The target is YloU, an alkaline shock family protein from Stackebrandtia endophytica, possibly represented here by a single domain. The site comprises an exposed strand, a neighboring helix and the C-terminal tail.

Target sequence: MQRGRLAQALRDAVTAVPGVSRLVGSGVVEVAAQFPGGKVPGVDMGGDAPAVYIAVSRLPVAPVAEAALSAAEQAMSAAGDDRRVRIVVADLDVDSLPEQE

Starting sequence of the 83-residue minibinder: SKYQTIVVDIPIKDLTKIHVNIDYEKKKATVILRGKDGSIYTQTFKRNYEPKDFDLDLAKTKSGVRLTLTAPKDNDPPIKQIN

Co-folded model of the target and the binder:
């Protein structure tokens, strides 16, 4: 599969997960998959395995990260790619923290 | 149990920034909290985690922020002091 099509499939699958607010393309190093016709911020296709950088809008983090990983794995499988895929939680997008008793 | 839960009460009154970076394969997780008064809390972990094995929660408390970590018992770095 083309890198661009796979990166878009990863974005679409991961951003559909409840608790993923956006992909994160900014930081110390810009993270984006690039292809003719555009780029997919927050998807890194350059390493041994694709990585998707997410901002999480729900706490605690692990349920969202696990669902995002599952969605990304399904997108890899649907594309016929047997490599591992990685999730990086790169930010939190919460308006206010929940109260603790 | 193969897991531990660590609870840290952090005296940041007016939280203005939350930065979290958790890379499950690069063996690094970083939490940075910043308060309006310039207070900073930083915690770094240097162990492999899967999402099912590492969890992070934050909640507002009367005196600040409560950070709750669930991780395997071989988690390395101690909680760092707030500056």
């Amino acid at each position: 599969m083309q890198r661009g099509r796979l990166a878009q499939a990863l974005r679409d699958a991961v951003t559909a997960v409840p608790g993923v607010s956006r992909l994160v393309g900014s930081g110390v190093v810009e993270v984006a998959a690039q292809f003719p016709g555009g780029k997919v911020p927050g998807v890194d296709m350059g390493g041994d395995a694709p990585a998707v950088y997410i901002a999480v809008s729900r706490l605690p983090v692990a349920p969202v990260a696990e669902a995002a990983l599952s969605a990304a794995e399904q997108a890899m499988s649907a594309a016929g790619d047997d490599r591992r895929v990685r999730i990086v939680v790169a930010d939190l997008d919460v308006d206010s923290l929940p109260e603790q008793e | 149990s193969k897991y531990q839960t660590i609870v840290v009460d952090i005296p940041i009154k007016d939280l203005t920034k939350i930065h979290v970076n958790i890379d499950y394969e690069k063996k690094k997780a970083t939490v940075i909290l910043r308060g309006k008064d310039g207070s900073i809390y930083t915690q770094t972990f240097k162990r492999n985690y899967e999402p099912k094995d590492f969890d992070l929660d934050l909640a507002k408390t009367k005196s600040g922020v409560r950070l709750t970590l669930t991780a395997p018992k071989d988690n390395d770095p101690p909680i760092k002091q707030i500056n």

The binder's second strand pairs with target Val89 and Asp91, while its fifth runs from the start of the target helix, at Val61, to the tail around Leu97. All structures and binding effects here come from prediction, so they are presumably reasonable guesses but are not measurements. Each step makes changes to the binder and is compared with the reference, the best design so far.

The first step combines K52S and D55V. Lys52 grazes target Glu66, while Asp55 rests against target Pro60 and Ala62 and hydrogen bonds to the backbone of Val61 and Ala62. The variant is a far poorer predicted binder, with no reliable placement on the target. Aspartate is well suited to capping the free NH groups at the start of a helix, which valine cannot do, so D55V is the likelier cause.

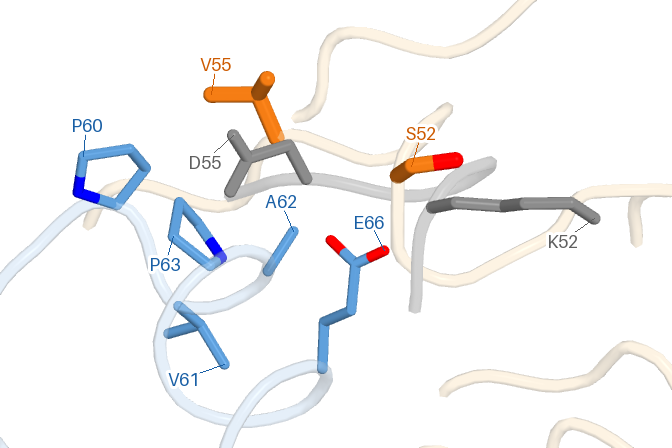
D55V and K52S near target Pro60 to Pro63 and Glu66, with old side chains gray, new ones orange and target residues blue. In every panel, a dashed line is a polar contact in that particular model; only those that persist from model to model count as bonds in the text.

Next come I40T and D53K, at positions without lasting contact with the target. This design scores above the reference and replaces it, so both changes carry forward. Neither new residue engages the target, but binder His19 gains a hydrogen bond to target Asp91, and binder Asp23 loses its salt bridge to target Arg86. The contacts do not clearly explain the improvement.

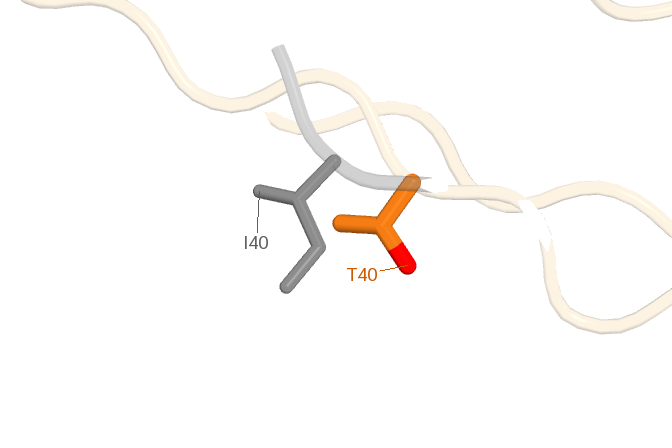
I40T, with no target residue near enough to be drawn.

D23E and L58K alter residues that lie against target Val88 and Leu97, respectively. Predicted binding falls far below the reference, and the model cannot settle on a pose. Putting a charge against the hydrophobic Leu97 probably costs more than lengthening an acid.

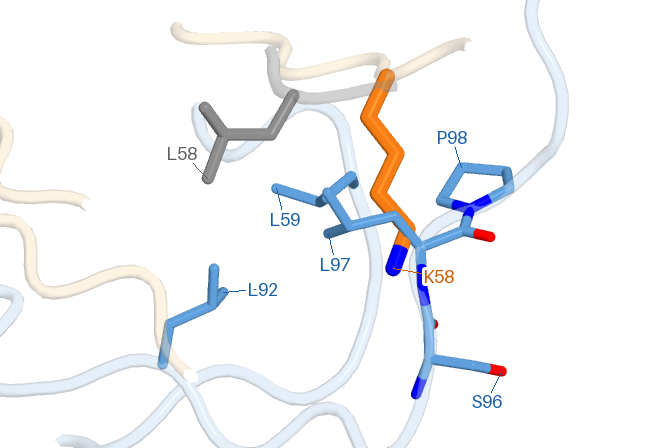
L58K laid onto the earlier pose, near target Leu59, Leu92 and Ser96 to Pro98.

Step four pairs N21I with L56F. Asn21 brushes target Val89 and Ala90; Leu56 meets target Val61 through both its side chain and a backbone hydrogen bond. The result is a much poorer predicted binder. The pose shifts, Ile21 makes no lasting contact, and Phe56 touches Val61 without the hydrogen bond. Binder Leu15 and Ile18 also leave target Leu97. The ring may be too bulky for the backbones to stay together.

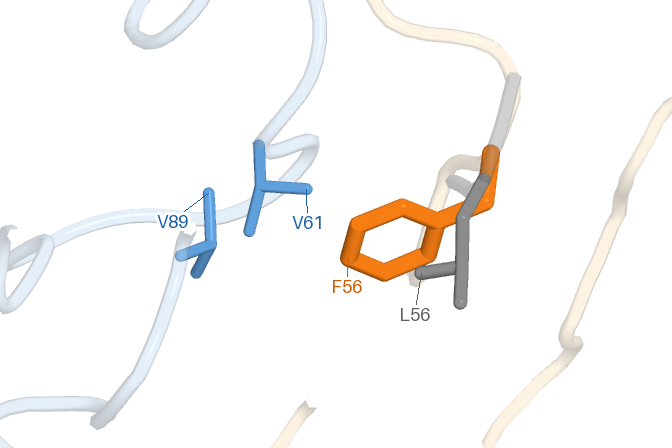
L56F near target Val61 and Val89, with the old binder laid onto the new pose.

In L15R with I22T, the outgoing Leu15 touches target Leu97, while Ile22 contacts target Val61 and Val89 and pairs with the latter's backbone. The pair scores far below the reference. No trustworthy complex emerges, plausibly because both changes make a hydrophobic contact more polar.

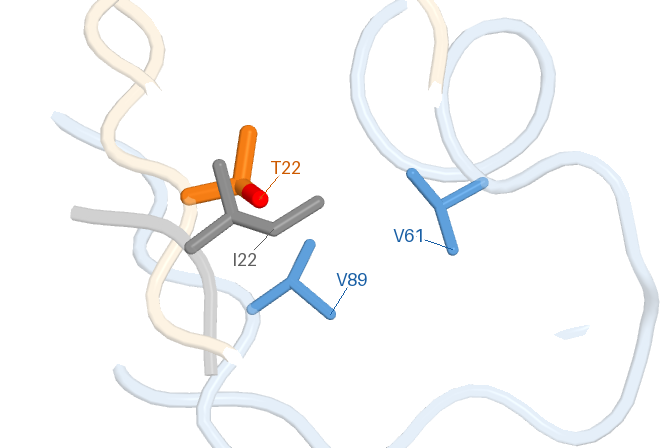
I22T beside target Val61 and Val89.

E25F and L56Y replace the glutamate that forms a salt bridge with target Arg86 and the leucine at target Val61. This is a far poorer predicted binder. Phe25 lies against target Ala49 and Arg84, and Tyr56 touches Val61 without the backbone bond. The pose moves, and binder Val20 pairs with target Val89 instead of Asp91. Again, bulk at position 56 may be displacing the strands.

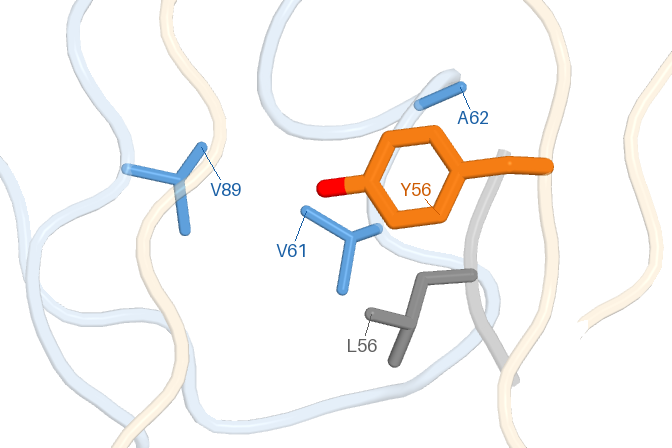
L56Y near target Val61, Ala62 and Val89.

The following step tries V20Y and E25W. Val20 pairs with the backbone of target Asp91 and touches Leu92, and Glu25 bridges to target Arg86. The design lands far below the reference. Tyr20 now pairs with target Val89 and contacts Val61, while Trp25 rests on target Arg84. The strand seems to have slipped by two residues, perhaps to make room for the tyrosine.

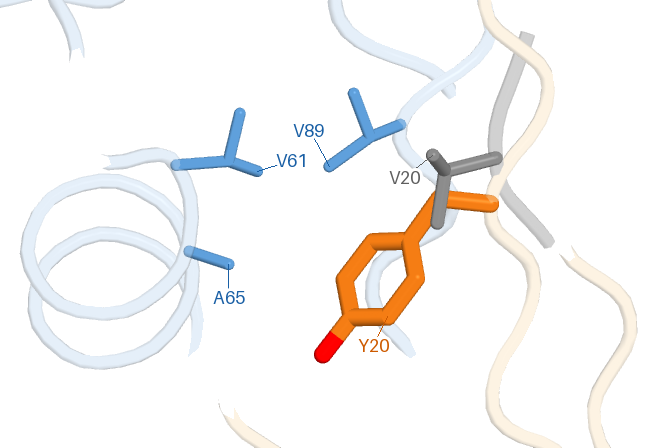
V20Y near target Val61, Ala65 and Val89, with the old binder laid onto the new pose.

E25D shortens the acid facing target Arg86, and L58N replaces the leucine against target Leu97. Together they make a much poorer predicted binder whose position is uncertain. Asparagine is close to leucine in size, which suggests that polarity is the problem, although the shorter acid may contribute.

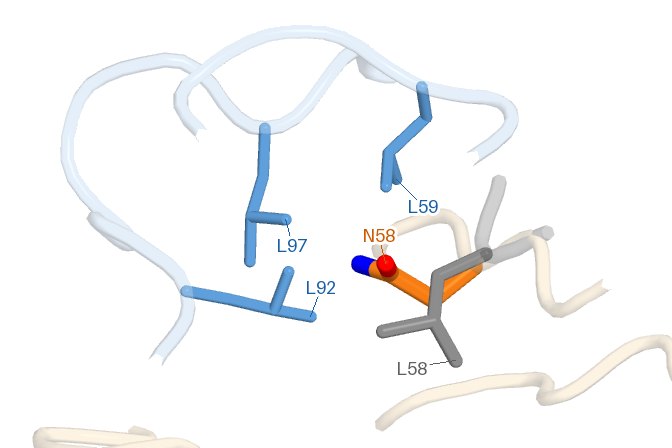
L58N among target Leu59, Leu92 and Leu97.

Step nine is H19N with E25I, where His19 hydrogen bonds to target Asp91 and Glu25 pairs with target Arg86. It scores below the reference. Asn19 bonds to the backbone of target Ala90 instead, and Ile25 still touches Arg86 but has no charge to offer it. Either lost polar interaction could account for the decline.

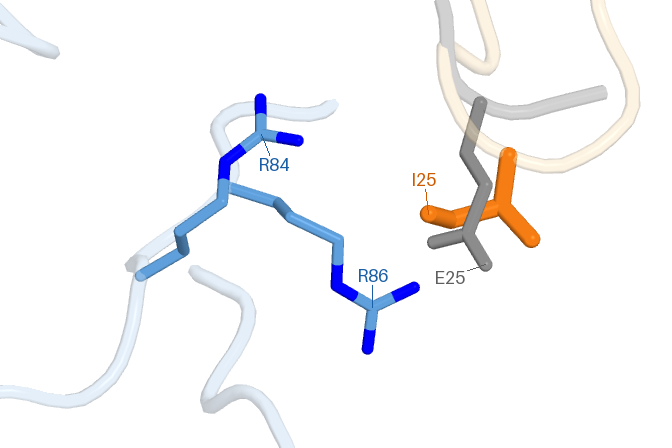
E25I beside target Arg84 and Arg86.

D55S and T61K change the aspartate at the start of the target helix and a threonine touching target Gln100. The variant falls far below the reference and has no dependable pose. Serine can cap a helix, but it is shorter and uncharged and may not replace aspartate here. The lysine's share is unknown.

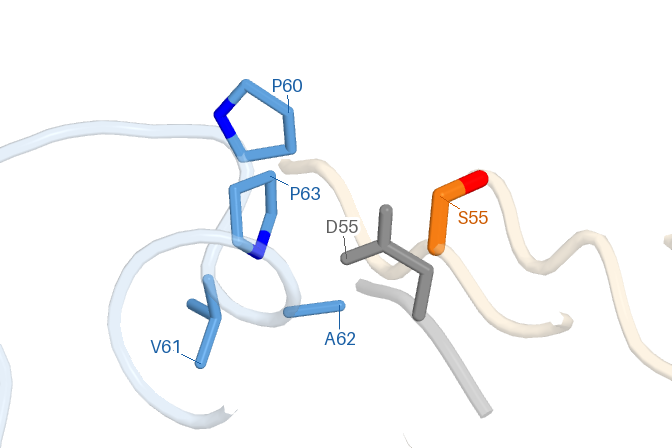
D55S near target Pro60, Val61, Ala62 and Pro63.

L56E and L58M then replace the leucines at target Val61 and Leu97. The outcome is a far poorer predicted binder. Met58 keeps Leu97 and adds target Leu92, but Glu56 only skims target Leu59 to Val61. Backbone bonds to target Val61 and Asp91 disappear, and a new salt bridge from binder Lys17 to Asp91 does not compensate. An acid facing a hydrophobic surface is the more probable culprit.

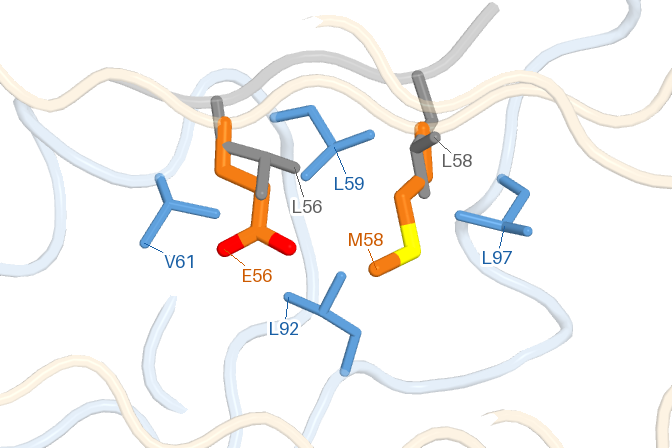
L58M and L56E near target Leu59, Val61, Leu92 and Leu97.

With L15M and E25Y, the contacts at stake are target Leu97 and Arg86, respectively. This design scores below the reference. Both new residues still touch those partners, but the salt bridge is gone, as is binder Ile22's side-chain contact with target Val89. These losses may explain the drop.

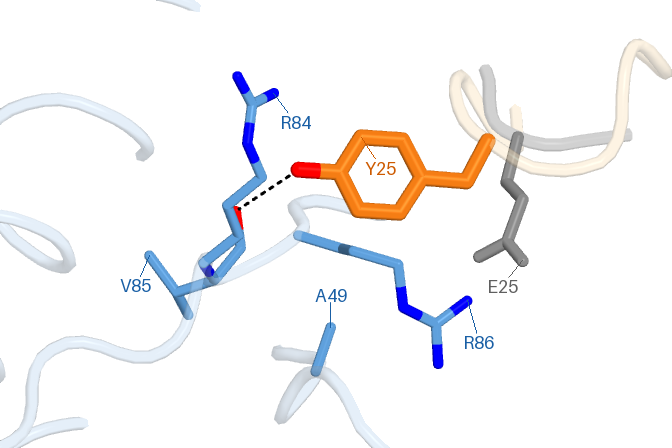
E25Y near target Ala49 and Arg84 to Arg86.

P51L and L56W both act along the target helix, where Pro51 touches Ala65 and Leu69 and Leu56 touches Val61. The model finds a much poorer binder and cannot place it with confidence. Tryptophan fits the pattern of rings crowding position 56, though the proline change is not separated from it.

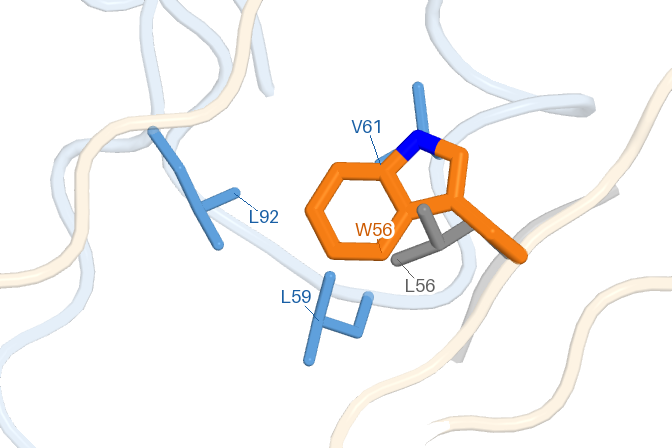
L56W near target Leu59, Val61 and Leu92.

Step fourteen combines P51N, at the proline against target Ala65 and Leu69, with K80E, which has no regular target partner. It scores about level with the reference, which stays in place. Neither new residue holds a contact, and binder Leu56 loses its side-chain contact with target Val61. The proline's contacts therefore appear dispensable.

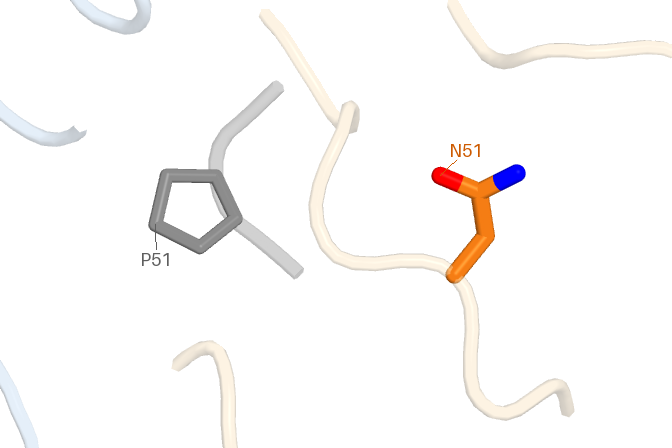
P51N with the old binder laid onto the new pose and no target residue close enough to show.

Y24M and D55Y replace a tyrosine against target Ala65 and the aspartate bonded to the backbone of target Val61 and Ala62. A far poorer predicted binder results, without a credible pose. Like valine and serine, tyrosine probably cannot reproduce the aspartate's cap, although each has been paired with another change.

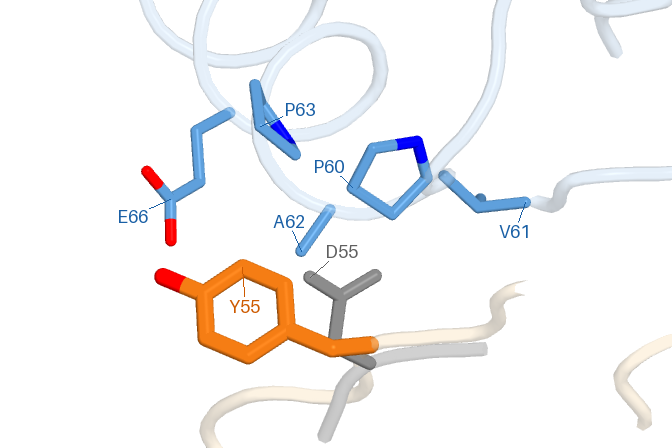
D55Y laid onto the earlier pose, near target Pro60 to Pro63 and Glu66.

E25R and L58F return to the partners of target Arg86 and Leu97. The variant scores below the reference. Phe58 reaches target Leu59, Leu92 and Leu97, while Arg25 brings a positive charge close to target Arg84. Binder Asp23 regains its salt bridge to Arg86, but the hydrogen bonds to target Asp91 are lost. Charge repulsion, crowding by the ring or both could be responsible.

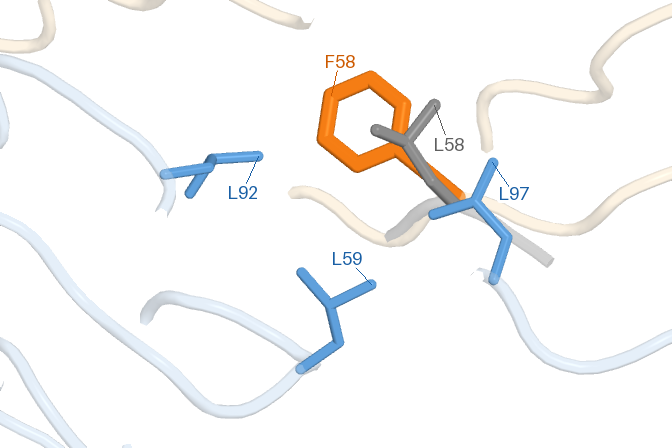
L58F among target Leu59, Leu92 and Leu97.

In the next step, L56V and A59S alter residues touching target Val61 and Gln100, respectively. Predicted binding is essentially unchanged, and the reference is kept. Val56 gives up the side-chain contact but retains the backbone bond, and Ser59 stays against Gln100. Position 56 thus seems to matter chiefly for its backbone pairing.

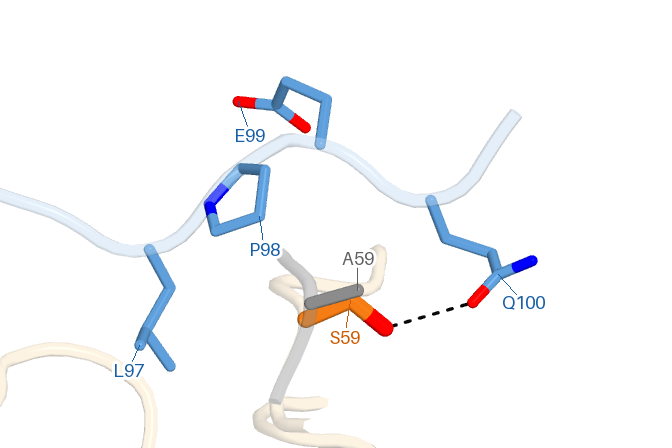
A59S beside target Leu97, Pro98, Glu99 and Gln100.

N21K and K46E change an asparagine that brushes target Val89 and Ala90 and a lysine with no lasting target contact. This is a better predicted binder, and it becomes the reference. Lys21 lightly touches target Val88 to Ala90, and Glu46 stays clear of the target. These contacts offer no evident reason for the gain, and neither change can be credited alone.

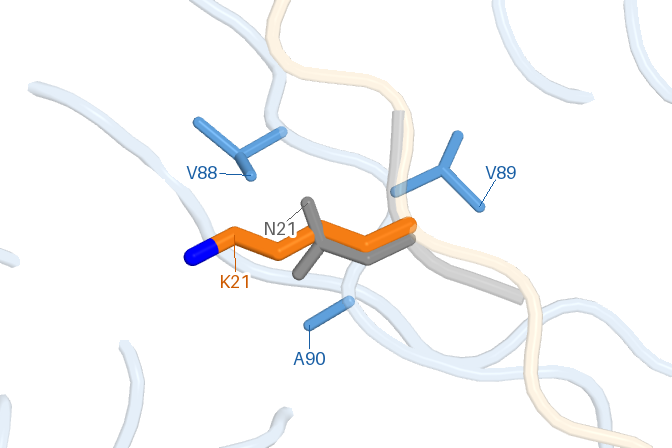
N21K beside target Val88, Val89 and Ala90.

That design, carrying N21K, I40T, K46E and D53K, is the best overall. It is a far better predicted binder than the start and has a confidently modelled interface.

Final sequence: SKYQTIVVDIPIKDLTKIHVKIDYEKKKATVILRGKDGSTYTQTFERNYEPKKFDLDLAKTKSGVRLTLTAPKDNDPPIKQIN

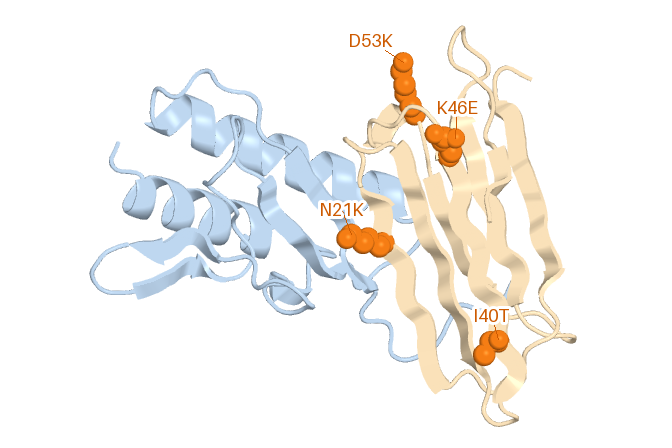
The final complex, with the target pale blue, the binder pale orange and side chains that differ from the start as orange spheres.

The predictions favor a binder that preserves its backbone pairing: Val20 with target Asp91, Ile22 with target Val89, Leu56 with target Val61, and Lys60 with target Pro98 and Gln100. They favor aspartate at binder position 55 to cap the target helix, and leucine or valine at 56. Aliphatic side chains at binder positions 15, 18, 20, 22, 58 and 65 suit the hydrophobic surface formed by target Val61, Val89, Leu92 and Leu97. At the margins, the preferred designs have binder Glu25 facing target Arg84 and Arg86, and His19 bonded to target Asp91, while binder positions 51 and 59 allow some variation.

Since changes come in pairs, single-position preferences remain inferences. The ones that look best avoided are rings at 20 or 56, polar or charged side chains in the hydrophobic contacts, and any replacement of Asp55 or Glu25. The predicted gains come from leaving this core intact and changing residues at or beyond the edge of the interface.